# Minibinder mutations at the interface with phosphotransferase KptA/Tpt1

The target was phosphotransferase KptA/Tpt1 from Planctomycetia.

Target sequence: MNKRLTKISKYLSFVLKHHPEAIGISLDPYGYVNIEELVKSANASGKSITTEQVYQVVAESEEQRFALSDDRLRIRAV

Starting binder sequence: SKHLNMLLRMVIKFYDEFVDEDPDFDDIEIPDLVYHIPDEINALVRGLASGSISESEARRQLKKAVRAGLKQLAREIKAAQ

Here is the predicted structure of the unmutated complex.
């Protein structure tokens, strides 16, 4: 996983595991958030990411740090 | 609090900057950094809430704390290897 994707992975882990409120998102009771909402909120907070990069991080993570919902519209930290 | 949320967003931004500059920081996770400098962050939250420190000054002090925290964590990681 390249350096840019690695930084996105660390960012997503921090936000989803520790501080979703830092970028103004709320997780559902199972820890999921809508990916488009996540990307929009991250970019509004000064990050520069795309939904494609989020999917790439999930697919390329060697430690299985993230999971997608069955419909692939939502993400959680593992 | 709104002040903590703003400071956490600043920590992320400074972390990304410093990781680009020094590969010694590549093994440091953002939560490890945040929980390494809790007194600095909490003091800034209090200063912003009381008005005793501006956002500009808080940003400056936080950047210094993040850099120092990353350097110390990197030294500790190397010493444990």
């Amino acid at each position: 996983m390249n350096k840019r994707l690695t930084k996105i992975s660390k960012y997503l882990s921090f936000v989803l595991k520790h501080h979703p409120e830092a970028i103004g998102i709320s997780l559902d009771p199972y820890g999921y958030v809508n990916i488009e909402e996540l990307v929009k909120s991250a970019n509004a907070s000064g990050k520069s990411i795309t939904t494609e990069q989020v999917y790439q991080v999930v697919a390329e993570s060697e430690e299985q740090r993230f999971a997608l919902s069955d419909d692939r519209l939502r993400i959680r930290a593992v | 609090s709104k002040h903590l949320n703003m400071l956490l967003r600043m920590v992320i931004k400074f972390y990304d900057e410093f990781v680009d500059e020094d590969p010694d920081f590549d093994d440091i996770e953002i939560p490890d950094l945040v929980y390494h400098i809790p007194d600095e962050i909490n003091a800034l939250v209090r200063g912003l809430a009381s008005g005793s420190i501006s956002e500009s000054e808080a940003r400056r002090q936080l950047k210094k704390a993040v850099r120092a925290g990353l350097k110390q964590l990197a030294r500790e990681i190397k010493a444990a290897q």

All structures and effects on binding described here were predicted by computation, and none was measured in a laboratory.

## The binder's loop and flanking helices

Together, the binder mutations Phe25Glu and Glu29Ser probably left it binding far less tightly, according to the prediction. In the starting loop, Phe25 had grazed target Lys10, while Glu29 had rested against that lysine and formed a salt bridge with target Arg65. The mutant could not be placed reliably on the target. Losing the salt bridge may have contributed, but neither mutation was tested alone.

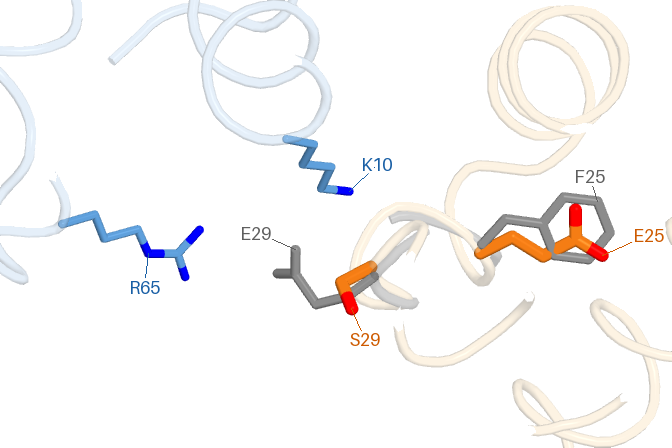
Glu29Ser and Phe25Glu near target Lys10 and Arg65, with old side chains in gray, new ones in orange and target residues in blue. The close-ups each come from a single predicted structure, whose polar contacts are dashed; the text follows the consensus of the predictions, so the two can differ.

The takeaway for Arg9Trp was that predicted binding deteriorated sharply. Arg9, in the binder's first helix, had hydrogen-bonded to the backbone of target Ala22 and lain against target Ala22 and Ser45. No dependable binding mode emerged with tryptophan, whose rigid ring presumably could not reproduce arginine's flexible, polar reach.

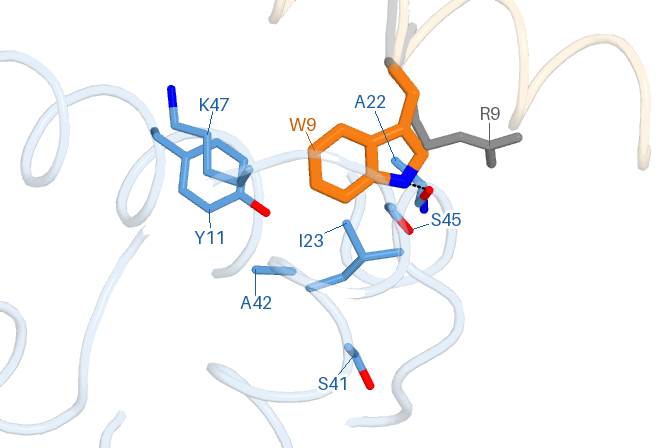
Arg9Trp among target residues including Ala22, Ser45 and Lys47.

The affinity of the Asp26Gln/Ile30Leu mutant was estimated to be far lower than that of the parent sequence. Leu30, in the binder's second helix, met target Phe14 as isoleucine had. In the loop, Gln26 lost aspartate's salt bridge to target Lys3 and the backbone hydrogen bond to target Lys10. Binder Tyr15 also lost its hold on target Lys10, and binder Val19 its backbone hydrogen bond to target Lys3. This pattern pointed toward position 26 without isolating it.

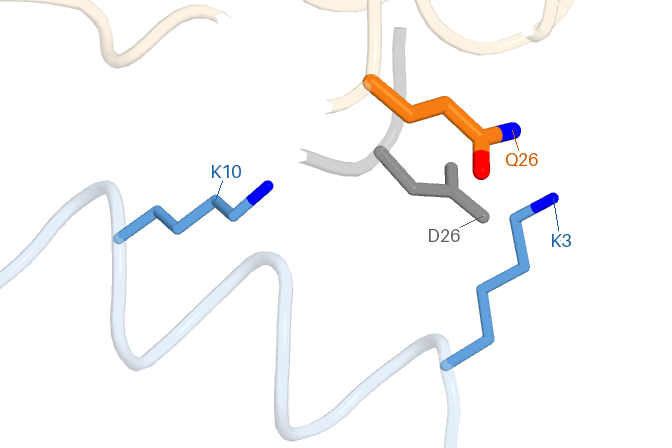
Asp26Gln beside target Lys3 and Lys10.

For binding to the target, Asn5Ile was predicted to be highly detrimental. Asn5, in the binder's first helix, had nestled against target Glu21 and Ala22 and hydrogen-bonded to the Glu21 backbone. An isoleucine side chain cannot make that bond, which may explain why the mutant's placement became uncertain.

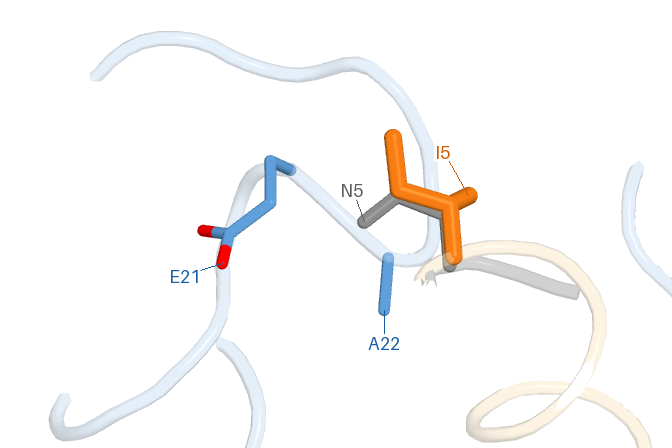
Asn5Ile beside target Glu21 and Ala22.

With Ile12Phe, the modelled binder gripped the target worse. Ile12, in the first helix, had sat against target Tyr11 and Phe14. Phenylalanine kept these contacts and also reached target Val15 and Ala22, but binder Tyr15 no longer leaned on target Lys10. The larger ring may have gained its contacts at the expense of the neighboring fit.

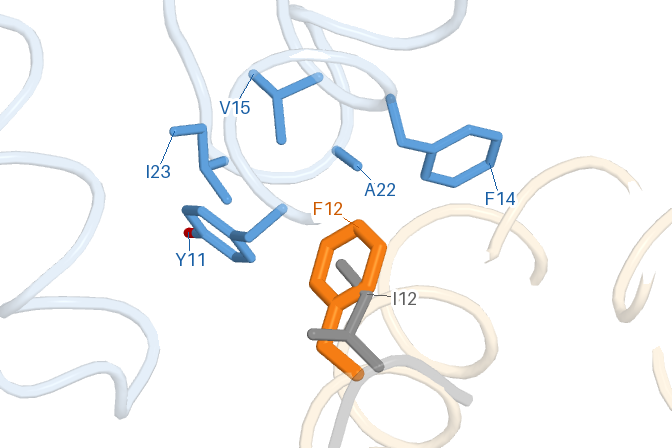
Ile12Phe among target Tyr11, Phe14, Val15, Ala22 and Ile23.

Tyr35Gln was predicted to leave the binder holding the target more tightly. Tyr35, in the second helix, had only brushed target His18 and His19, and glutamine made no lasting contact, so the contacts did not explain the gain. This mutant became the parent sequence.

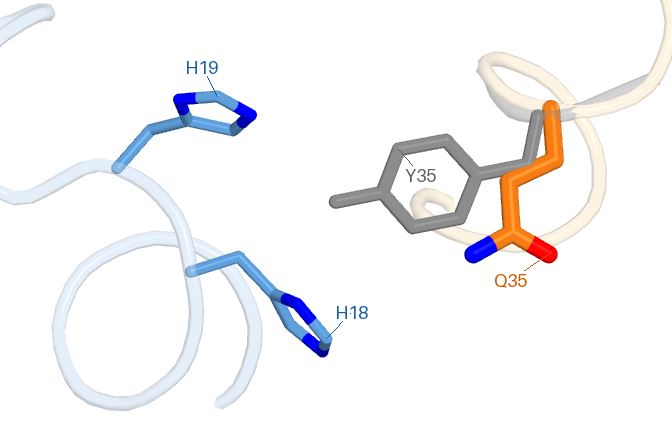
Tyr35Gln near target His18 and His19.

## The target's lysines and Glu21–Ala22 patch

For Asp16Pro combined with Asp26Tyr, the upshot was a steep deterioration in computed binding. Binder Asp16 had lain against target Lys7 and paired with target Lys47, while binder Asp26 had paired with target Lys3. The mutant yielded no credible complex. It lacked two negative charges facing a lysine-rich surface, and proline could also have distorted the first helix.

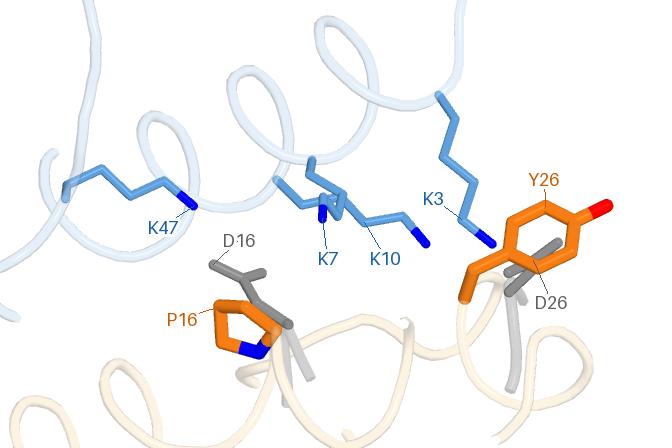
Asp26Tyr and Asp16Pro, overlaid on the parent's pose, with target Lys3, Lys7, Lys10 and Lys47.

The Asn5Tyr/Ile28Tyr mutant had a far lower estimated affinity than the parent sequence. Binder Asn5 had bonded to the backbone of target Glu21, whereas Ile28, in the binder's loop, had scarcely reached target Lys10. With no trustworthy arrangement for the mutant, loss of the amide could not be distinguished from crowding by either new ring.

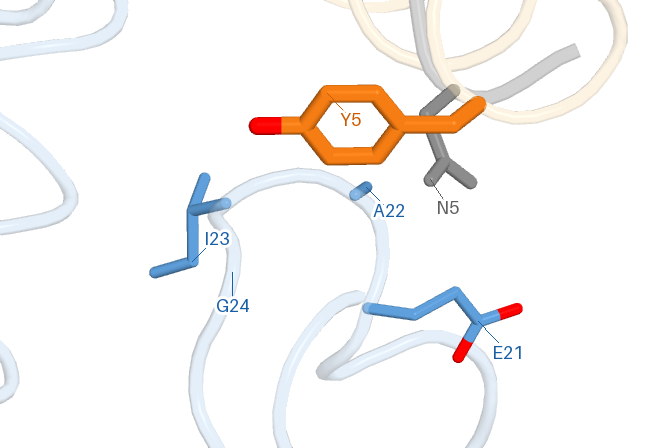
Asn5Tyr near target Glu21, Ala22, Ile23 and Gly24.

For predicted binding, Asp26Gly was strongly detrimental. Glycine preserved the loop's backbone hydrogen bond to target Lys10, but the salt bridge to target Lys3 disappeared, as did the backbone bond between binder Val19 and that residue. This single mutation suggested that aspartate mattered for its charge, for restraining the loop more than glycine does, or both.

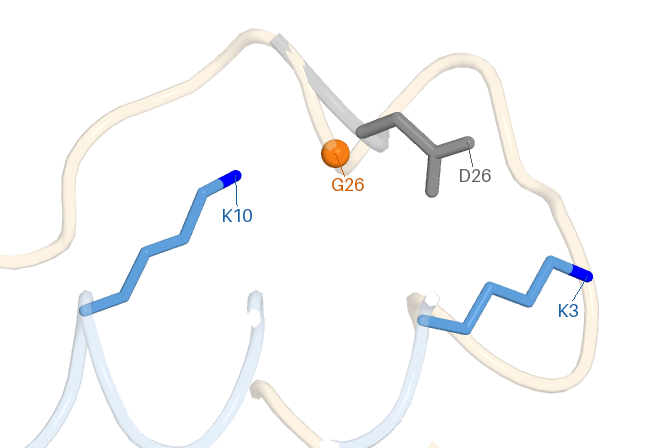
Asp26Gly beside target Lys3 and Lys10.

With Tyr15Ile, the binder was expected to grip the target far worse. Tyr15, in the first helix, had lain along target Lys10 and hydrogen-bonded to it. The mutant found no convincing position, perhaps because short, branched isoleucine offered no flat ring to support the lysine's long side chain.

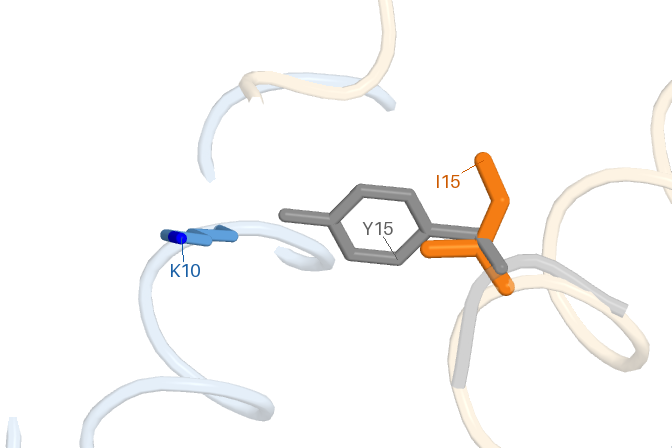
Tyr15Ile beside target Lys10.

## Around the target's histidines and Phe14

Leu4Phe probably tightened binding, as modelled. Leu4, early in the binder's first helix, had made no consistent contact, whereas phenylalanine settled against target His19. The larger aromatic side chain plausibly bridged a gap to the histidine ring. The mutation joined Tyr35Gln in the parent sequence.

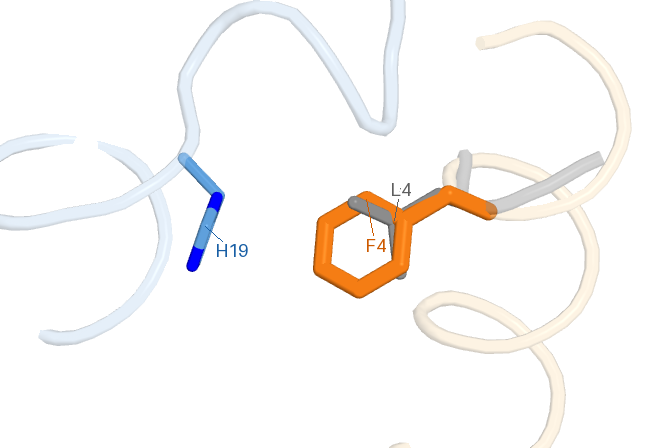
Leu4Phe beside target His19.

The takeaway for the reversion Gln35Tyr was that predicted binding held about steady. The restored tyrosine hydrogen-bonded to target His19, where glutamine had made no stable contact, yet the bond brought no clear benefit. Glutamine's earlier advantage may therefore have depended on the surrounding sequence. The parent sequence kept Gln35.

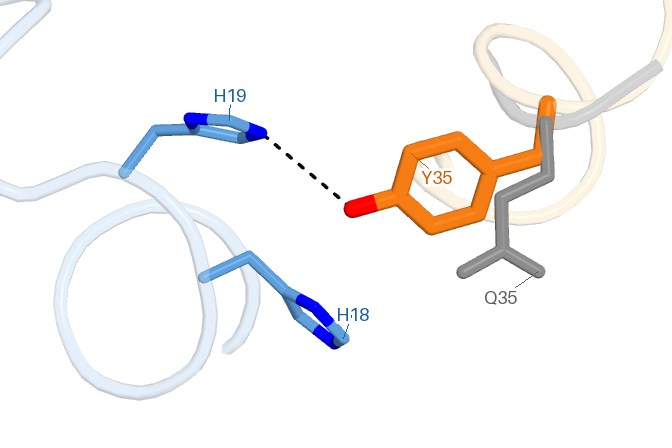
Gln35Tyr near target His18 and His19.

The affinity of the Tyr15Phe/Pro31Ala mutant was estimated to be far higher than that of the parent sequence. Binder Phe15 stayed against target Lys10 without tyrosine's hydrogen bond, and Ala31, in the second helix, retained proline's contacts with target Phe14 and His18. Elsewhere, binder Leu8 reached target Phe14, binder Val19 met target Lys7, and binder Ile28 gained a backbone hydrogen bond to target Lys10. Removing the hydroxyl, the proline's constraint or both may have let the binder seat more closely. Neither mutation could be credited alone, and both were carried forward.

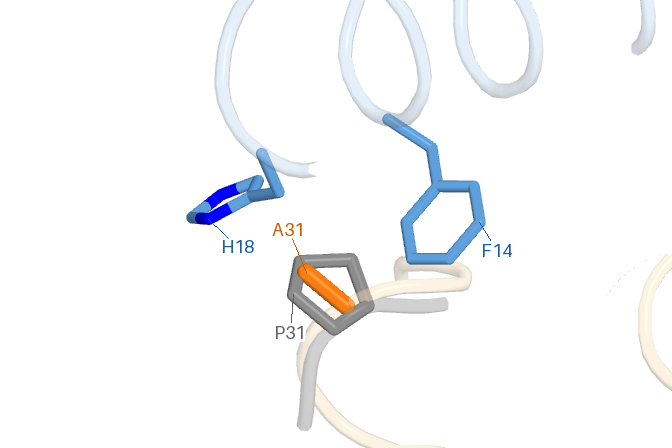
Pro31Ala beside target Phe14 and His18.

For binding to the target, Leu8Glu was computed to be severely detrimental. Leu8, in the binder's first helix, had fitted among target Phe14, His19 and Ala22. The mutant had no well-defined docking position, consistent with the cost of burying a charge in a largely nonpolar site.

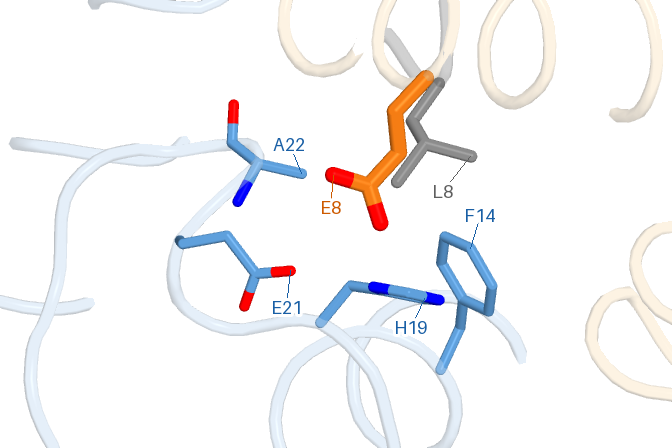
Leu8Glu, overlaid on the parent's pose, with target Phe14, His19, Glu21 and Ala22.

With Leu8Trp, the binder's predicted grip was far worse. Leucine's fit against target Phe14, His19 and Ala22 again gave way to an uncertain complex. Since tryptophan is hydrophobic but much bulkier, the site appeared to select for size and shape as well as nonpolar character.

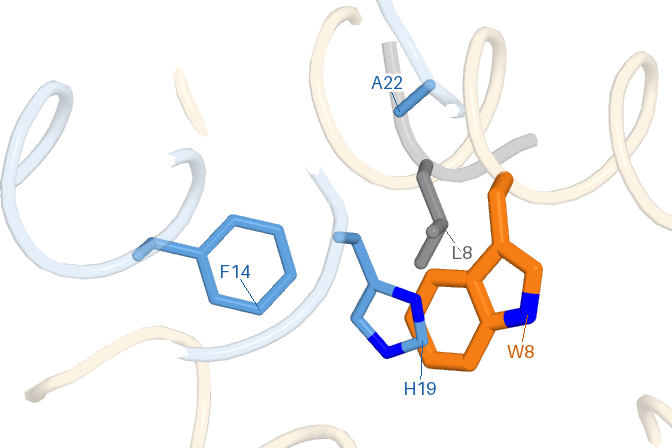
Leu8Trp among target Phe14, His19 and Ala22.

Asn5Tyr together with Phe15Leu was predicted to leave the binder less tightly bound. Binder Tyr5 still touched target Glu21 and Ala22 but lacked asparagine's hydrogen bond to the backbone. Binder Leu15 did not maintain phenylalanine's contact with target Lys10, and binder Leu8 lost contact with target Ala22. Either mutation could have been responsible, since the earlier isoleucine mutants had shown both positions to be sensitive.

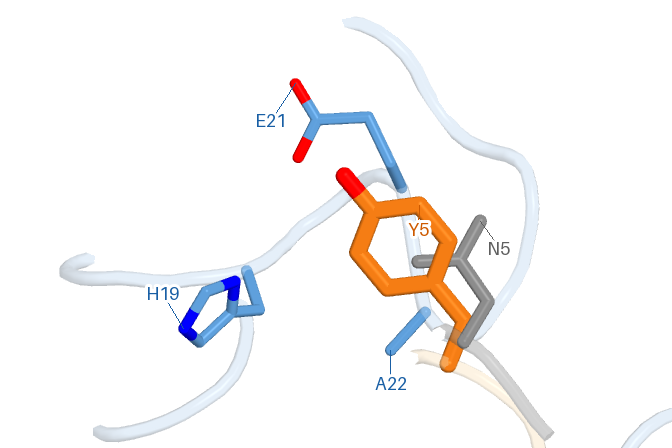
Asn5Tyr near target His19, Glu21 and Ala22.

For Val34Asn, the upshot was that computed binding deteriorated greatly. Val34, in the binder's second helix, had pressed against target Phe14, and the mutant could not be positioned with any certainty. A polar amide was probably a poor substitute for valine's methyl groups beside that ring.

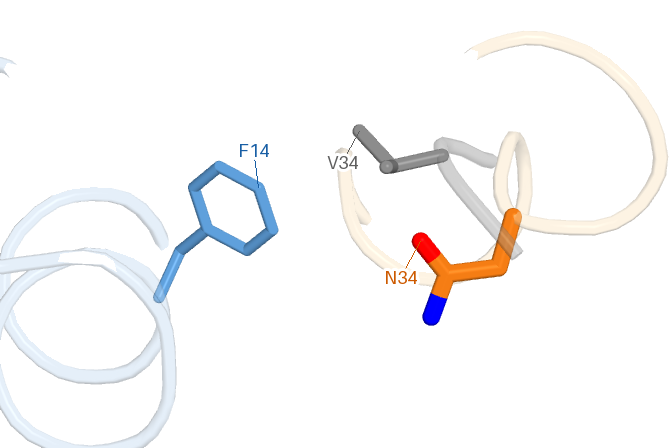
Val34Asn beside target Phe14.

The estimated affinity of the Phe4Leu revertant was close to that of the parent sequence. Leucine gave up the ring's contact with target His19, and binder Leu8 no longer met target Phe14. These losses did not account for the unchanged outcome, although the intervening Tyr15Phe/Pro31Ala pair may have made the ring less important. The binder retained Phe4.

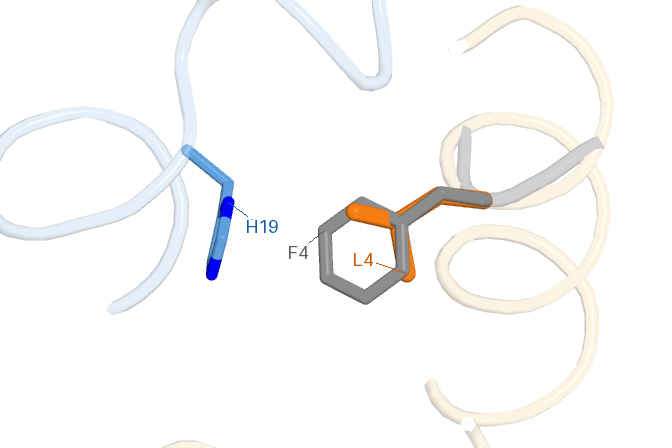
Phe4Leu beside target His19.

## The whole interface

The best design carried Leu4Phe, Tyr15Phe, Pro31Ala and Tyr35Gln. It was predicted to bind far better than the starting sequence, and its interface was modelled with confidence.

Final binder sequence: SKHFNMLLRMVIKFFDEFVDEDPDFDDIEIADLVQHIPDEINALVRGLASGSISESEARRQLKKAVRAGLKQLAREIKAAQ

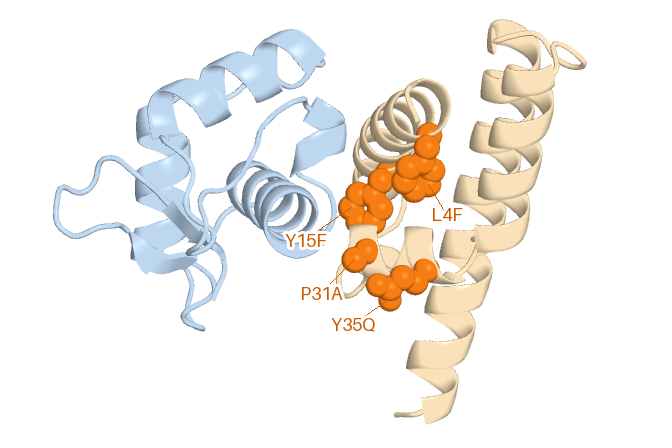
The final complex, with the target in pale blue, the binder in pale orange and side chains that differ from the start as orange spheres.

The predictions favored compact nonpolar side chains around target Phe14, supplied by binder Leu8, Ile12, Ile30, Ala31 and Val34. Alongside them, binder Asn5 and Arg9 provided hydrogen bonds to the target backbone at Glu21 and Ala22. Binder position 15 fared best with an aromatic ring against target Lys10, and the hydroxyl was dispensable, at least alongside Ala31.

Acidic binder residues complemented the target's basic surface, with Asp16, Asp20 and Glu29 pairing with target Lys47, Lys7 and Arg65, respectively, although none was mutated alone. Aspartate was also preferred at binder position 26, even though its salt bridge was absent from the final model. The benefits of binder Phe4 and Gln35 appeared to depend on context.

The predictions disfavored larger rings at binder positions 8, 9 and 12, charge at 8, polarity at 34, aliphatic replacements at 15, and removal of the amide at 5 or the carboxylate at 26.